# Design review: a three-helix minibinder against a Nocardia DUF4926 domain

The target is a DUF4926 domain-containing protein from Nocardia.

Target sequence: MFHEFDSVRLKRELSADTHHSWPGIPTQHLPRGARGTVVMVYHDGDTTAYEVEFVSEDGATEALLTLTQDDLETD

Starting binder, 72 residues: SFEEAFEIYEEESREALKELKEEGASDQERNFVAFQFLRDFKAALEEMNGSEEEKQTELFRLSQTLKEILEQ

A model of the two together, with the target as the first chain:
């Protein structure tokens, strides 16, 4: 279970054509272990979804994705 | 009511995001503002009477609406 503003990592890589960022954010390849920050948590019955922001070393947003707990691990 | 709150936030966010686009704001700036509306709506829902399930449904609904607005 993750909370808003938690630091998380991807369990597996995501290629540019297998994930869907918010409109206008470039879709980029994200490696396994890419670090992100949870910016919103949604609960829908038994399912929890997260909006996760992935930032580059210089602070630019590289992706903003809706992911599930199965996609993420504790950082 | 949840419906009235949703309509207010949808209308306000749509207008604000339209103005930002007309002013030449970047996509990142528009996404930031959209998330601010979403956070404000979440706070408003927390102050209202109703089930947590209903509140989460409305919050998710606005997030999807904001994505549609940003595509315009």
């Amino acid at each position: 279970m993750f909370h808003e503003f938690d630091s998380v990592r991807l369990k597996r890589e995501l290629s540019a054509d297998t994930h869907h960022s918010w409109p206008g954010i470039p879709t980029q390849h994200l490696p396994r272990g890419a670090r992100g920050t949870v910016v919103m948590v949604y609960h829908d019955g038994d399912t929890t979804a997260y909006e996760v922001e992935f930032v580059s070393e210089d602070g630019a947003t590289e992706a903003l994705l809706t992911l599930t707990q199965d996609d993420l691990e504790t950082d | 009511s949840f419906e009235e709150a949703f309509e207010i936030y949808e209308e306000e966010s749509r207008e604000a995001l339209k103005e930002l686009k007309e002013e030449g704001a970047s996509d990142q700036e528009r996404n930031f503002v959209a998330f601010q509306f979403l956070r404000d709506f979440k706070a408003a829902l927390e102050e209202m009477n109703g089930s947590e399930e209903e509140k989460q449904t409305e919050l998710f609904r606005l997030s999807q609406t904001l994505k549609e607005i940003l595509e315009q």

All structures and outcomes below were computed from modelled interfaces; none was measured in an experiment.

## L38->W

This edit replaced a leucine on the binder's helix 2 with the larger, aromatic tryptophan. The mutant was predicted to bind less well than the starting design, which remained the reference. Neither protein had a confidently predicted placement on the target, so there were no dependable contacts at position 38 before or after the edit. The drop therefore has no structural explanation here.

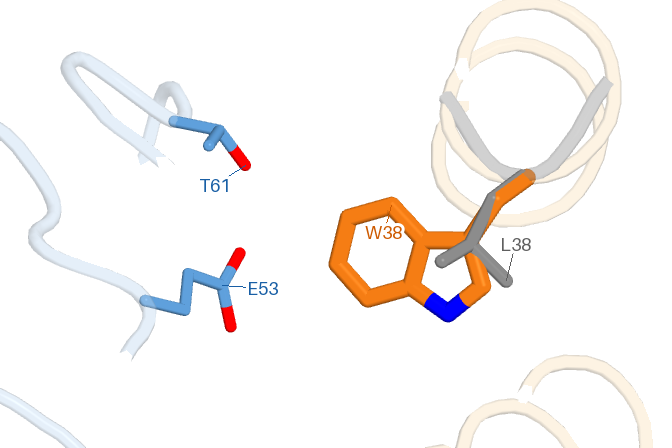
Close-up of L38->W near target residues E53 and T61, with the old side chain gray, the new one orange and the target's residues blue; the old binder is laid onto the new pose. These views use one predicted model apiece and draw its polar contacts as dashes; some don't hold up in repeat predictions, and the text doesn't count them.

## S63->A

On helix 3, the edit removed a serine's hydroxyl, leaving the small, nonpolar alanine. It was predicted to be tolerated, with affinity essentially unchanged, and the reference stayed as it was. Again, neither version settled into a trustworthy pose. The result says little about what residue 63 does at the interface.

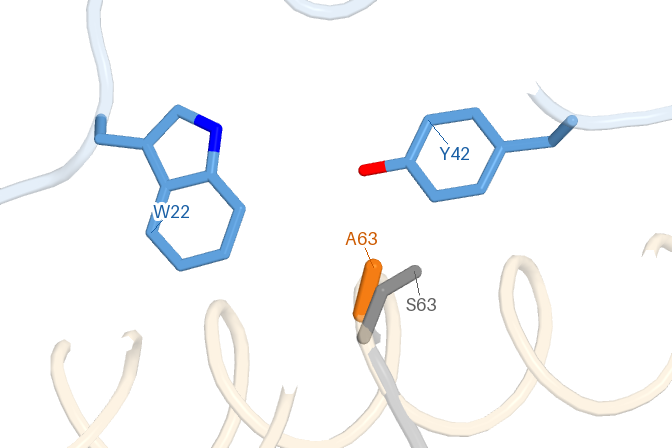
Close-up of S63->A with target residues W22 and Y42.

## E53->K

Here an acidic side chain on helix 3 became a basic one. The edit was predicted to stabilize the complex greatly, and the mutant became the new reference. E53 had no reliable contact because the starting design had no reliable pose; K53 was modelled against the target's H43, on a strand. The acidic residues D44 and D46 lie close by in the target's sequence, so a likely reason is charge: a lysine should suit this neighbourhood better than a glutamate.

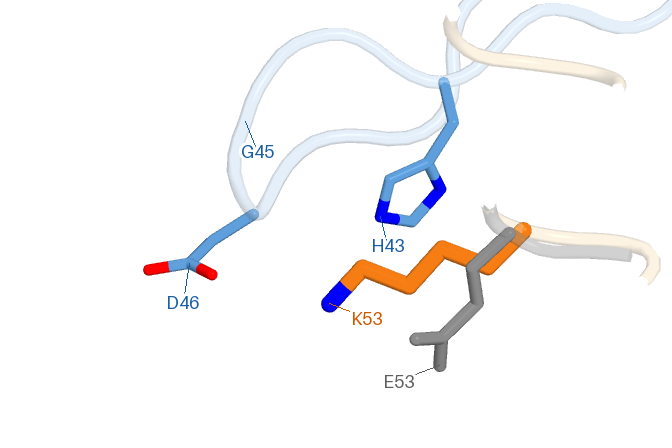
Close-up of E53->K with target residues H43, G45 and D46; the old binder is laid onto the new pose.

## S63->A, with K53 in place

The same serine-to-alanine edit was now made on the K53 reference. This time it was predicted to be severely damaging, and S63 was kept. In the reference, S63 sat against the target's W22 and Y42; in the mutant, the confident placement was gone. Losing one hydroxyl is a small change, and the contacts do not show why it should cost so much.

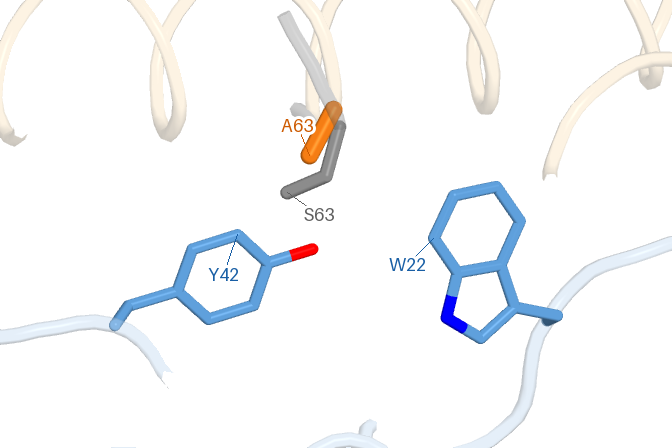
Close-up of S63->A in the K53 binder, with target residues W22 and Y42.

## L38->Y

Position 38 was edited again, from leucine to the larger and more polar tyrosine. Predicted affinity fell sharply, so the reference kept L38. That leucine had nestled among W22, M40 and Y42 of the target, and no dependable pose survived the edit. The space beside these residues may be too tight for a bulkier ring carrying a hydroxyl.

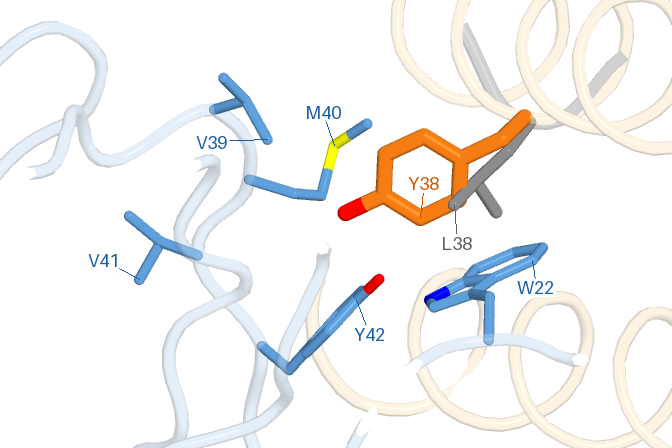
Close-up of L38->Y with target residues W22, V39, M40, V41 and Y42; the mutant is laid onto the earlier design's pose.

## K42->A and T57->S

One edit cut a helix 2 lysine back to alanine; the other trimmed a helix 3 threonine to serine. Together they were predicted to destabilize the complex strongly, and neither was carried forward. K42 had formed a salt bridge with the target's E4 while lying against M40, whereas T57 had only grazed H43. The mutant lost its confident pose. Loss of the lysine's charge is the likelier cause, given how little T57 touched, but the edits were not separated.

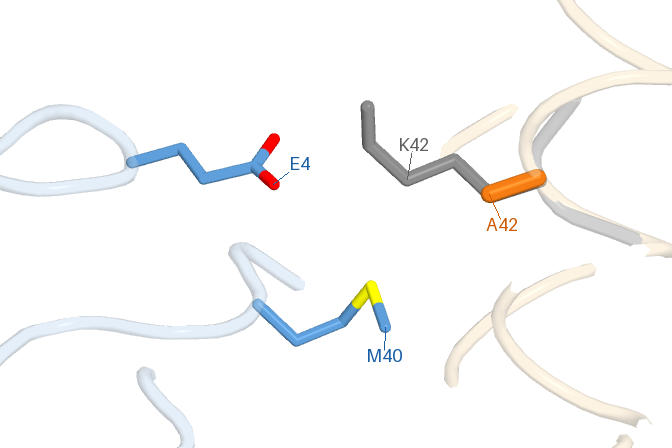
Close-up of K42->A with target residues E4 and M40; the mutant is laid onto the earlier design's pose.

## F32->N, F35->W and S63->A

This mutant combined two helix 2 edits, phenylalanine to asparagine at 32 and phenylalanine to tryptophan at 35, with the serine-to-alanine edit at 63. The modelled interface improved, and all three edits entered the reference.

Residue 32 had no steady contact with the target in either version. W35 covered the same target residues as F35: W22, V39, M40, E51 and L64. A63 still rested on W22 and Y42. Some contacts disappeared elsewhere, namely N31 with W22, L38 with Y42, and K67 with P23. The larger aromatic surface of W35 may have helped, but the gain belongs to the set, and no single edit can claim it.

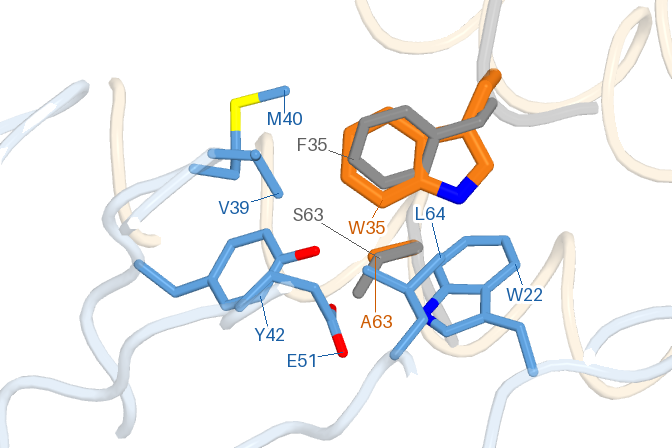
Close-up of F35->W and S63->A with target residues W22, V39, M40, Y42, E51 and L64.

## W35->L

The new tryptophan was then replaced by leucine, which is smaller and not aromatic. This edit alone was predicted to diminish binding drastically, and W35 stayed. The tryptophan had spanned W22, V39, M40, E51 and L64 of the target; with L35 there was no confident pose at all. Leucine is nonpolar too, so the shortfall probably lies in size, aromatic character or both.

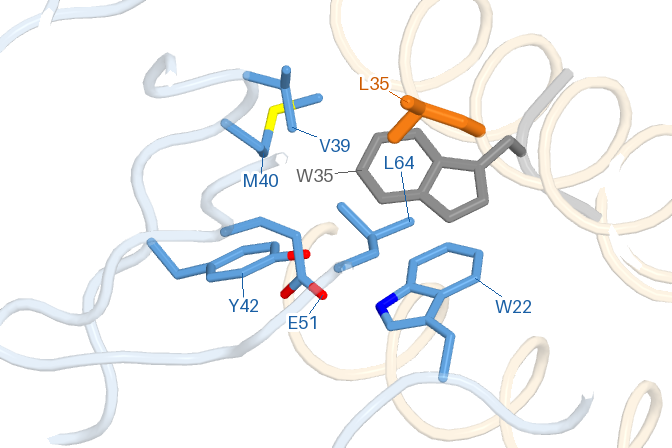
Close-up of W35->L with target residues W22, V39, M40, Y42, E51 and L64.

## W35->V and K67->V

Valine took the place of both the helix 2 tryptophan and a helix 3 lysine. The pair was predicted to be highly damaging, and the reference was unchanged. Besides the broad contact made by W35, the reference had K67 lying against W22 and hydrogen-bonded to T66 of the target. Neither contact could be placed confidently in the mutant. Valine is much smaller than tryptophan and cannot hydrogen-bond through its side chain as lysine does, so either edit could have contributed.

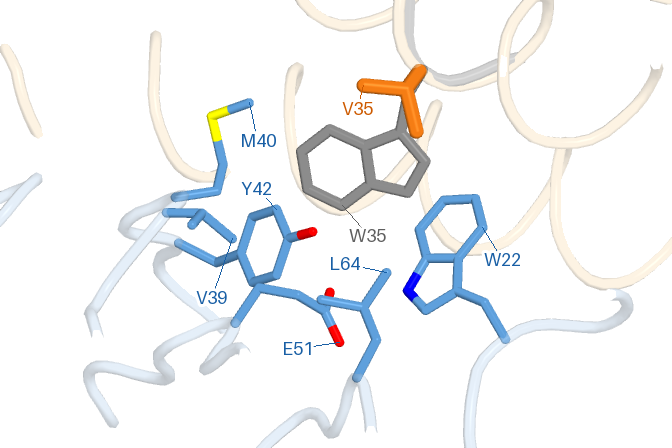
Close-up of W35->V with target residues W22, V39, M40, Y42, E51 and L64; the mutant is laid onto the earlier design's pose.

## A34->E and Q56->E

Two glutamates were introduced, one on helix 2 and one on helix 3. Predicted affinity fell steeply, and both edits were dropped. Yet the contacts looked intact: residue 34 still only brushed W22, and residue 56 kept its packing on V41, Y42 and H43, along with a backbone-to-backbone hydrogen bond to H43. N31, R39 and K67 even gained contacts with W22, M40 and P23, respectively. Contacts alone do not explain the loss. Added negative charge near an acidic stretch of the target is a plausible reason, though the edits were not tested apart.

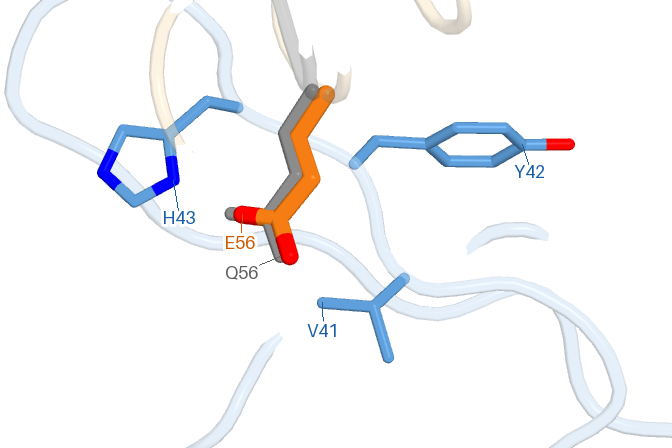
Close-up of Q56->E with target residues V41, Y42 and H43.

## K67->M

This edit exchanged the helix 3 lysine for methionine, a flexible side chain without charge. It was predicted to weaken the complex, and K67 was retained. M67 still lay on W22 and added P23, and E71 also reached P23, but the hydrogen bond to T66 was lost, as was N31's contact with I25. The extra nonpolar contact apparently did not make up for the lost polar one.

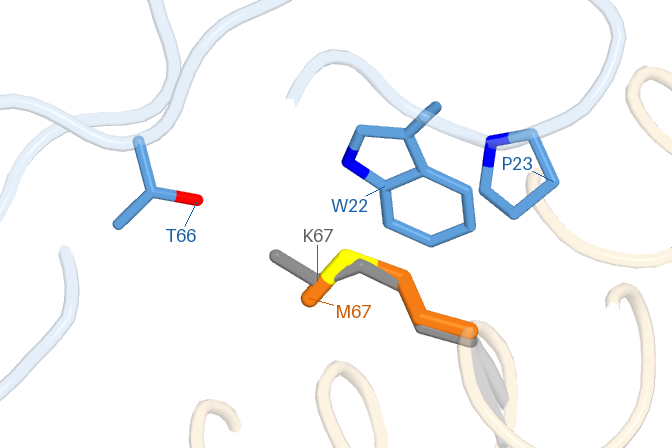
Close-up of K67->M with target residues W22, P23 and T66.

## N31->L and E71->L

Leucine replaced a polar asparagine on helix 2 and an acidic glutamate on helix 3. The pair was predicted to boost binding, and the mutant became the reference. N31 had hydrogen-bonded to the backbone of P23 and touched I25; L31 gave up that bond and packed on W22 and I25. At 71, a glancing touch on P23 became firm packing, and K67 also gained contact with P23. Nonpolar side chains probably suit this tryptophan, proline and isoleucine surface, but the benefit cannot be divided between the two edits.

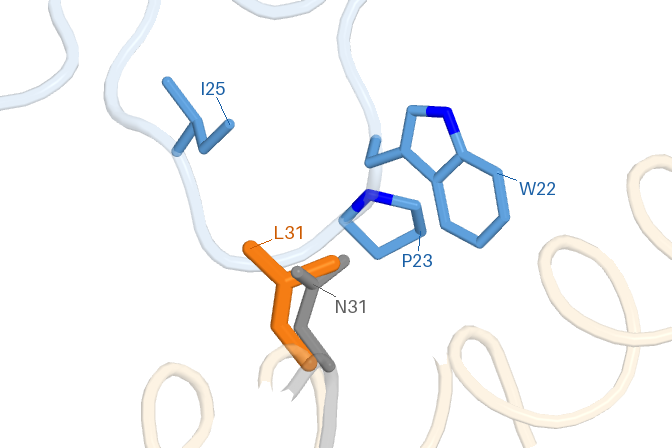
Close-up of N31->L with target residues W22, P23 and I25.

## L31->R, K67->R and L70->A

Arginine replaced the new leucine at 31 and the lysine at 67, while a helix 3 leucine was shortened to alanine. The modelled interface deteriorated, so the reference stood.

R31 kept W22 and I25 and gained a hydrogen bond to the backbone of P23. R67 exchanged its bond to T66 for bonds to the backbone of H20 and S21, and let go of P23. A70 kept P23 but lost W22, and L38 and A63 also came away from W22. New hydrogen bonds evidently did not offset the lost nonpolar packing around W22, although the edits' shares are unknown.

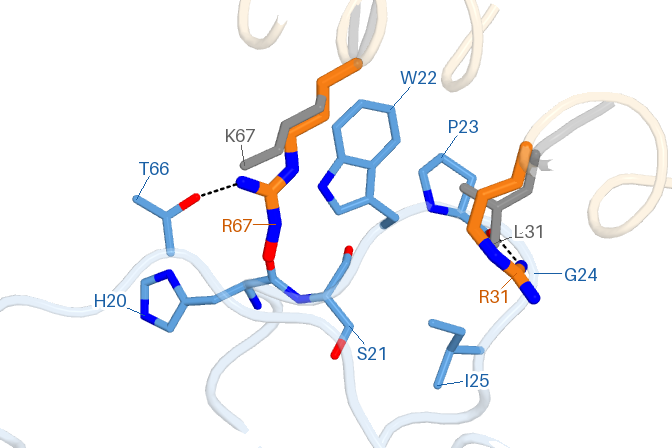
Close-up of K67->R and L31->R with target residues H20, S21, W22, P23, G24, I25 and T66.

## L59->K

A helix 3 leucine became a charged lysine. The edit was predicted to destabilize the complex badly, and L59 remained. Nothing visible was lost: K59 still lay on the target's M40 and Y42, it gained a hydrogen bond to the backbone of V41, and F60 picked up H43. The likely problem is the cost of placing a charge where a nonpolar side chain had been packed.

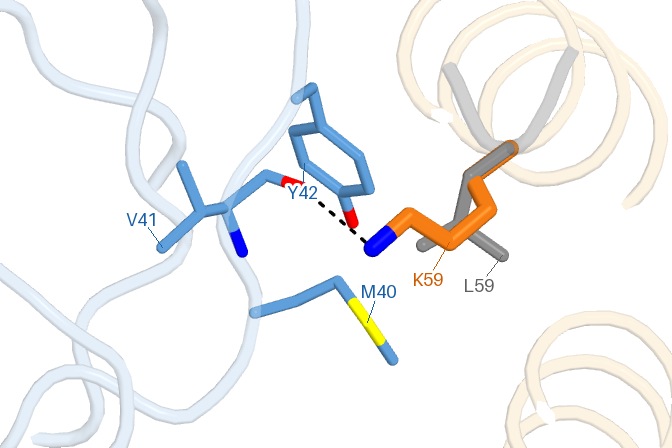
Close-up of L59->K with target residues M40, V41 and Y42.

## L31->E

Position 31 was edited on its own, from leucine to glutamate. Predicted affinity dropped heavily, and the reference kept L31. E31 touched the same W22 and I25, while A63 lost its contact with W22. As the contacts at 31 itself were unchanged, the fault probably lies in the negative charge, which is poorly matched to a nonpolar patch.

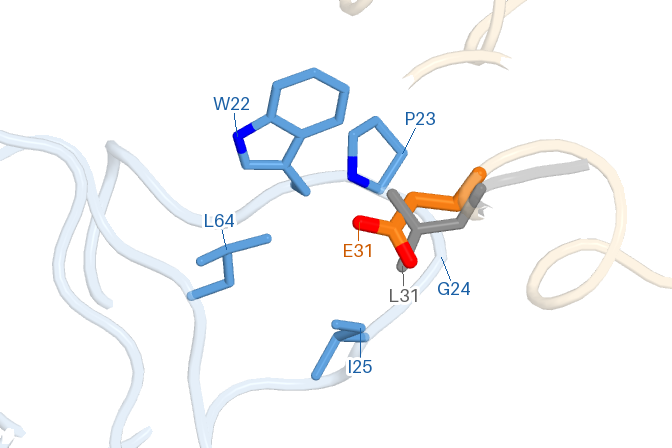
Close-up of L31->E with target residues W22, P23, G24, I25 and L64.

## L38->F, L66->I and L70->V

Three leucines were swapped for other nonpolar residues: phenylalanine at 38 on helix 2, and isoleucine and valine at 66 and 70 on helix 3. The set was predicted to be severely damaging and was not adopted. In the reference, L38 packed on W22 and M40, L66 on W22, and L70 on W22 and P23; the mutant had no confident pose. Since polarity hardly changed, size and shape are the likelier issue, but no one edit can be blamed.

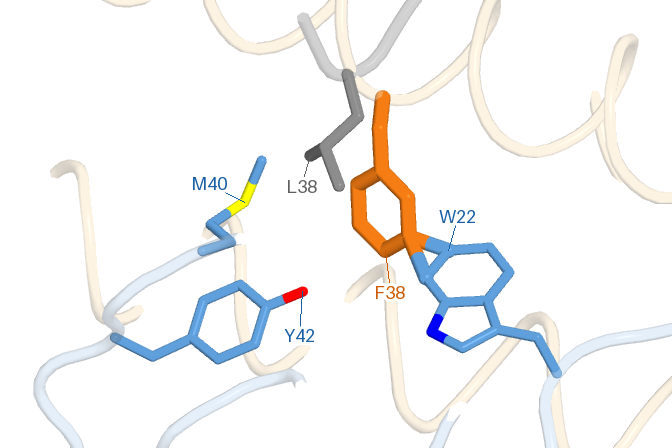
Close-up of L38->F with target residues W22, M40 and Y42.

## F60->P and L71->T

Within helix 3, a phenylalanine became proline and a leucine became the more polar threonine. Together they were predicted to diminish binding greatly, and the reference held. P60 kept Y42 but lost D44, while T71 still met P23. Elsewhere, K53 lost H43, and Q56 lost V41 and Y42. Proline fits poorly inside a helix, which may account for the losses nearby, though the contribution of T71 was not isolated.

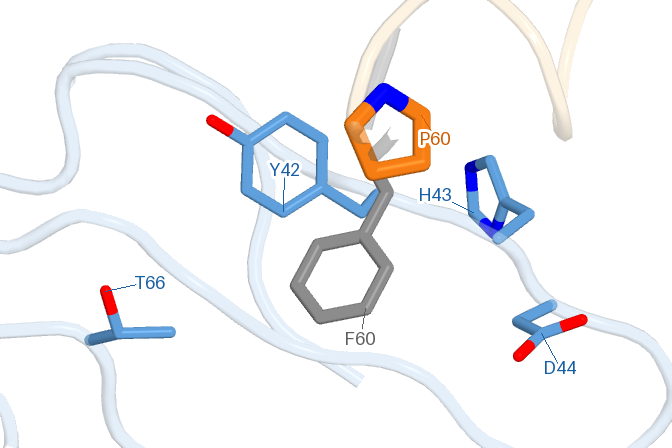
Close-up of F60->P with target residues Y42, H43, D44 and T66.

## L38->A, R39->E and L70->A

Two leucines were cut to alanine and a basic arginine was turned into an acidic glutamate. The mutant was predicted to bind far more weakly, leaving the reference in place. A38 only skimmed M40 and no longer reached W22; residue 39 barely met M40 in either version; A70 had no steady contact. L31 and L66 also lost W22, and L31 lost I25. N32's new contact with P23 and K67's hydrogen bond to the backbone of H20 did not compensate. The lost nonpolar bulk is a likely cause, but the charge reversal at 39 cannot be excluded.

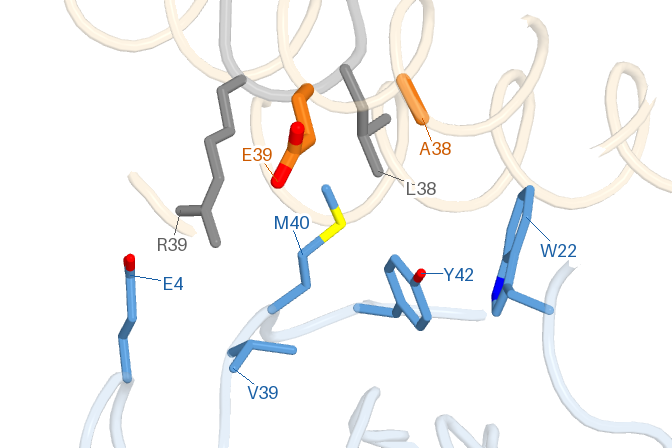
Close-up of L38->A and R39->E with target residues E4, W22, V39, M40 and Y42.

## The best design

The best design overall was the mutant that introduced L31 and L71, which also carried N32, W35, K53 and A63. It was predicted to bind far better than the starting binder, with a confidently modelled interface.

Final binder: SFEEAFEIYEEESREALKELKEEGASDQERLNVAWQFLRDFKAALEEMNGSEKEKQTELFRLAQTLKEILLQ

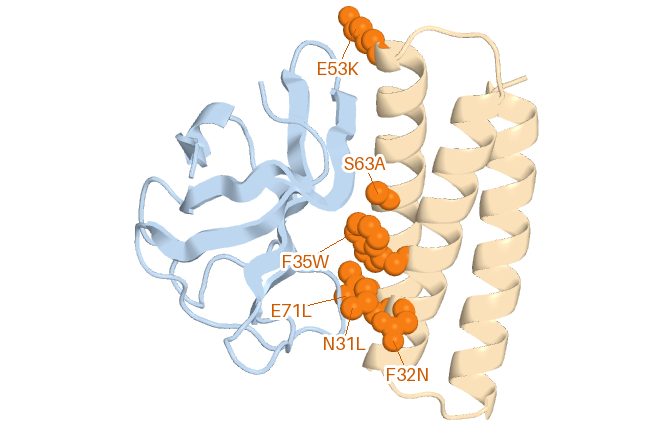
The whole final complex, with the target pale blue, the binder pale orange and the side chains that differ from the start shown as orange spheres.

## What this target wants from a binder

The predictions favor a nonpolar core built around the target's W22 and M40. W35 is its broadest piece, and a large aromatic side chain is the safest choice there: phenylalanine and tryptophan both gave confident poses, while leucine alone lost it. L38 should stay leucine. Every replacement tried scored poorly, although phenylalanine and alanine were tested only in company. L59 should remain nonpolar, since lysine was damaging even with its contacts kept.

Around W22, P23 and I25, leucines at 31, 66, 70 and 71 make up the modelled surface. Glutamate at 31 is clearly disfavored; the evidence for the other three comes only from combined edits. K67 works beside them as a mixed contact, packing on W22 and P23 while hydrogen-bonding to T66, and methionine was a poorer substitute.

Positive charge has its own places. K53 near H43 brought the clearest gain from a single edit, and K42 pairs with the target's E4, though its removal was tested only alongside another edit. Added acids are best avoided: each mutant that gained one was predicted to fare much worse, even if only the edit at 31 was tested alone. F60 and Q56 complete the contact along Y42, H43 and D44, where a proline in the helix looks risky.

Residue 63 calls for caution. Alanine there was neutral, harmful or part of an improved set, depending on the rest of the binder, so it is best judged in the context of the whole design.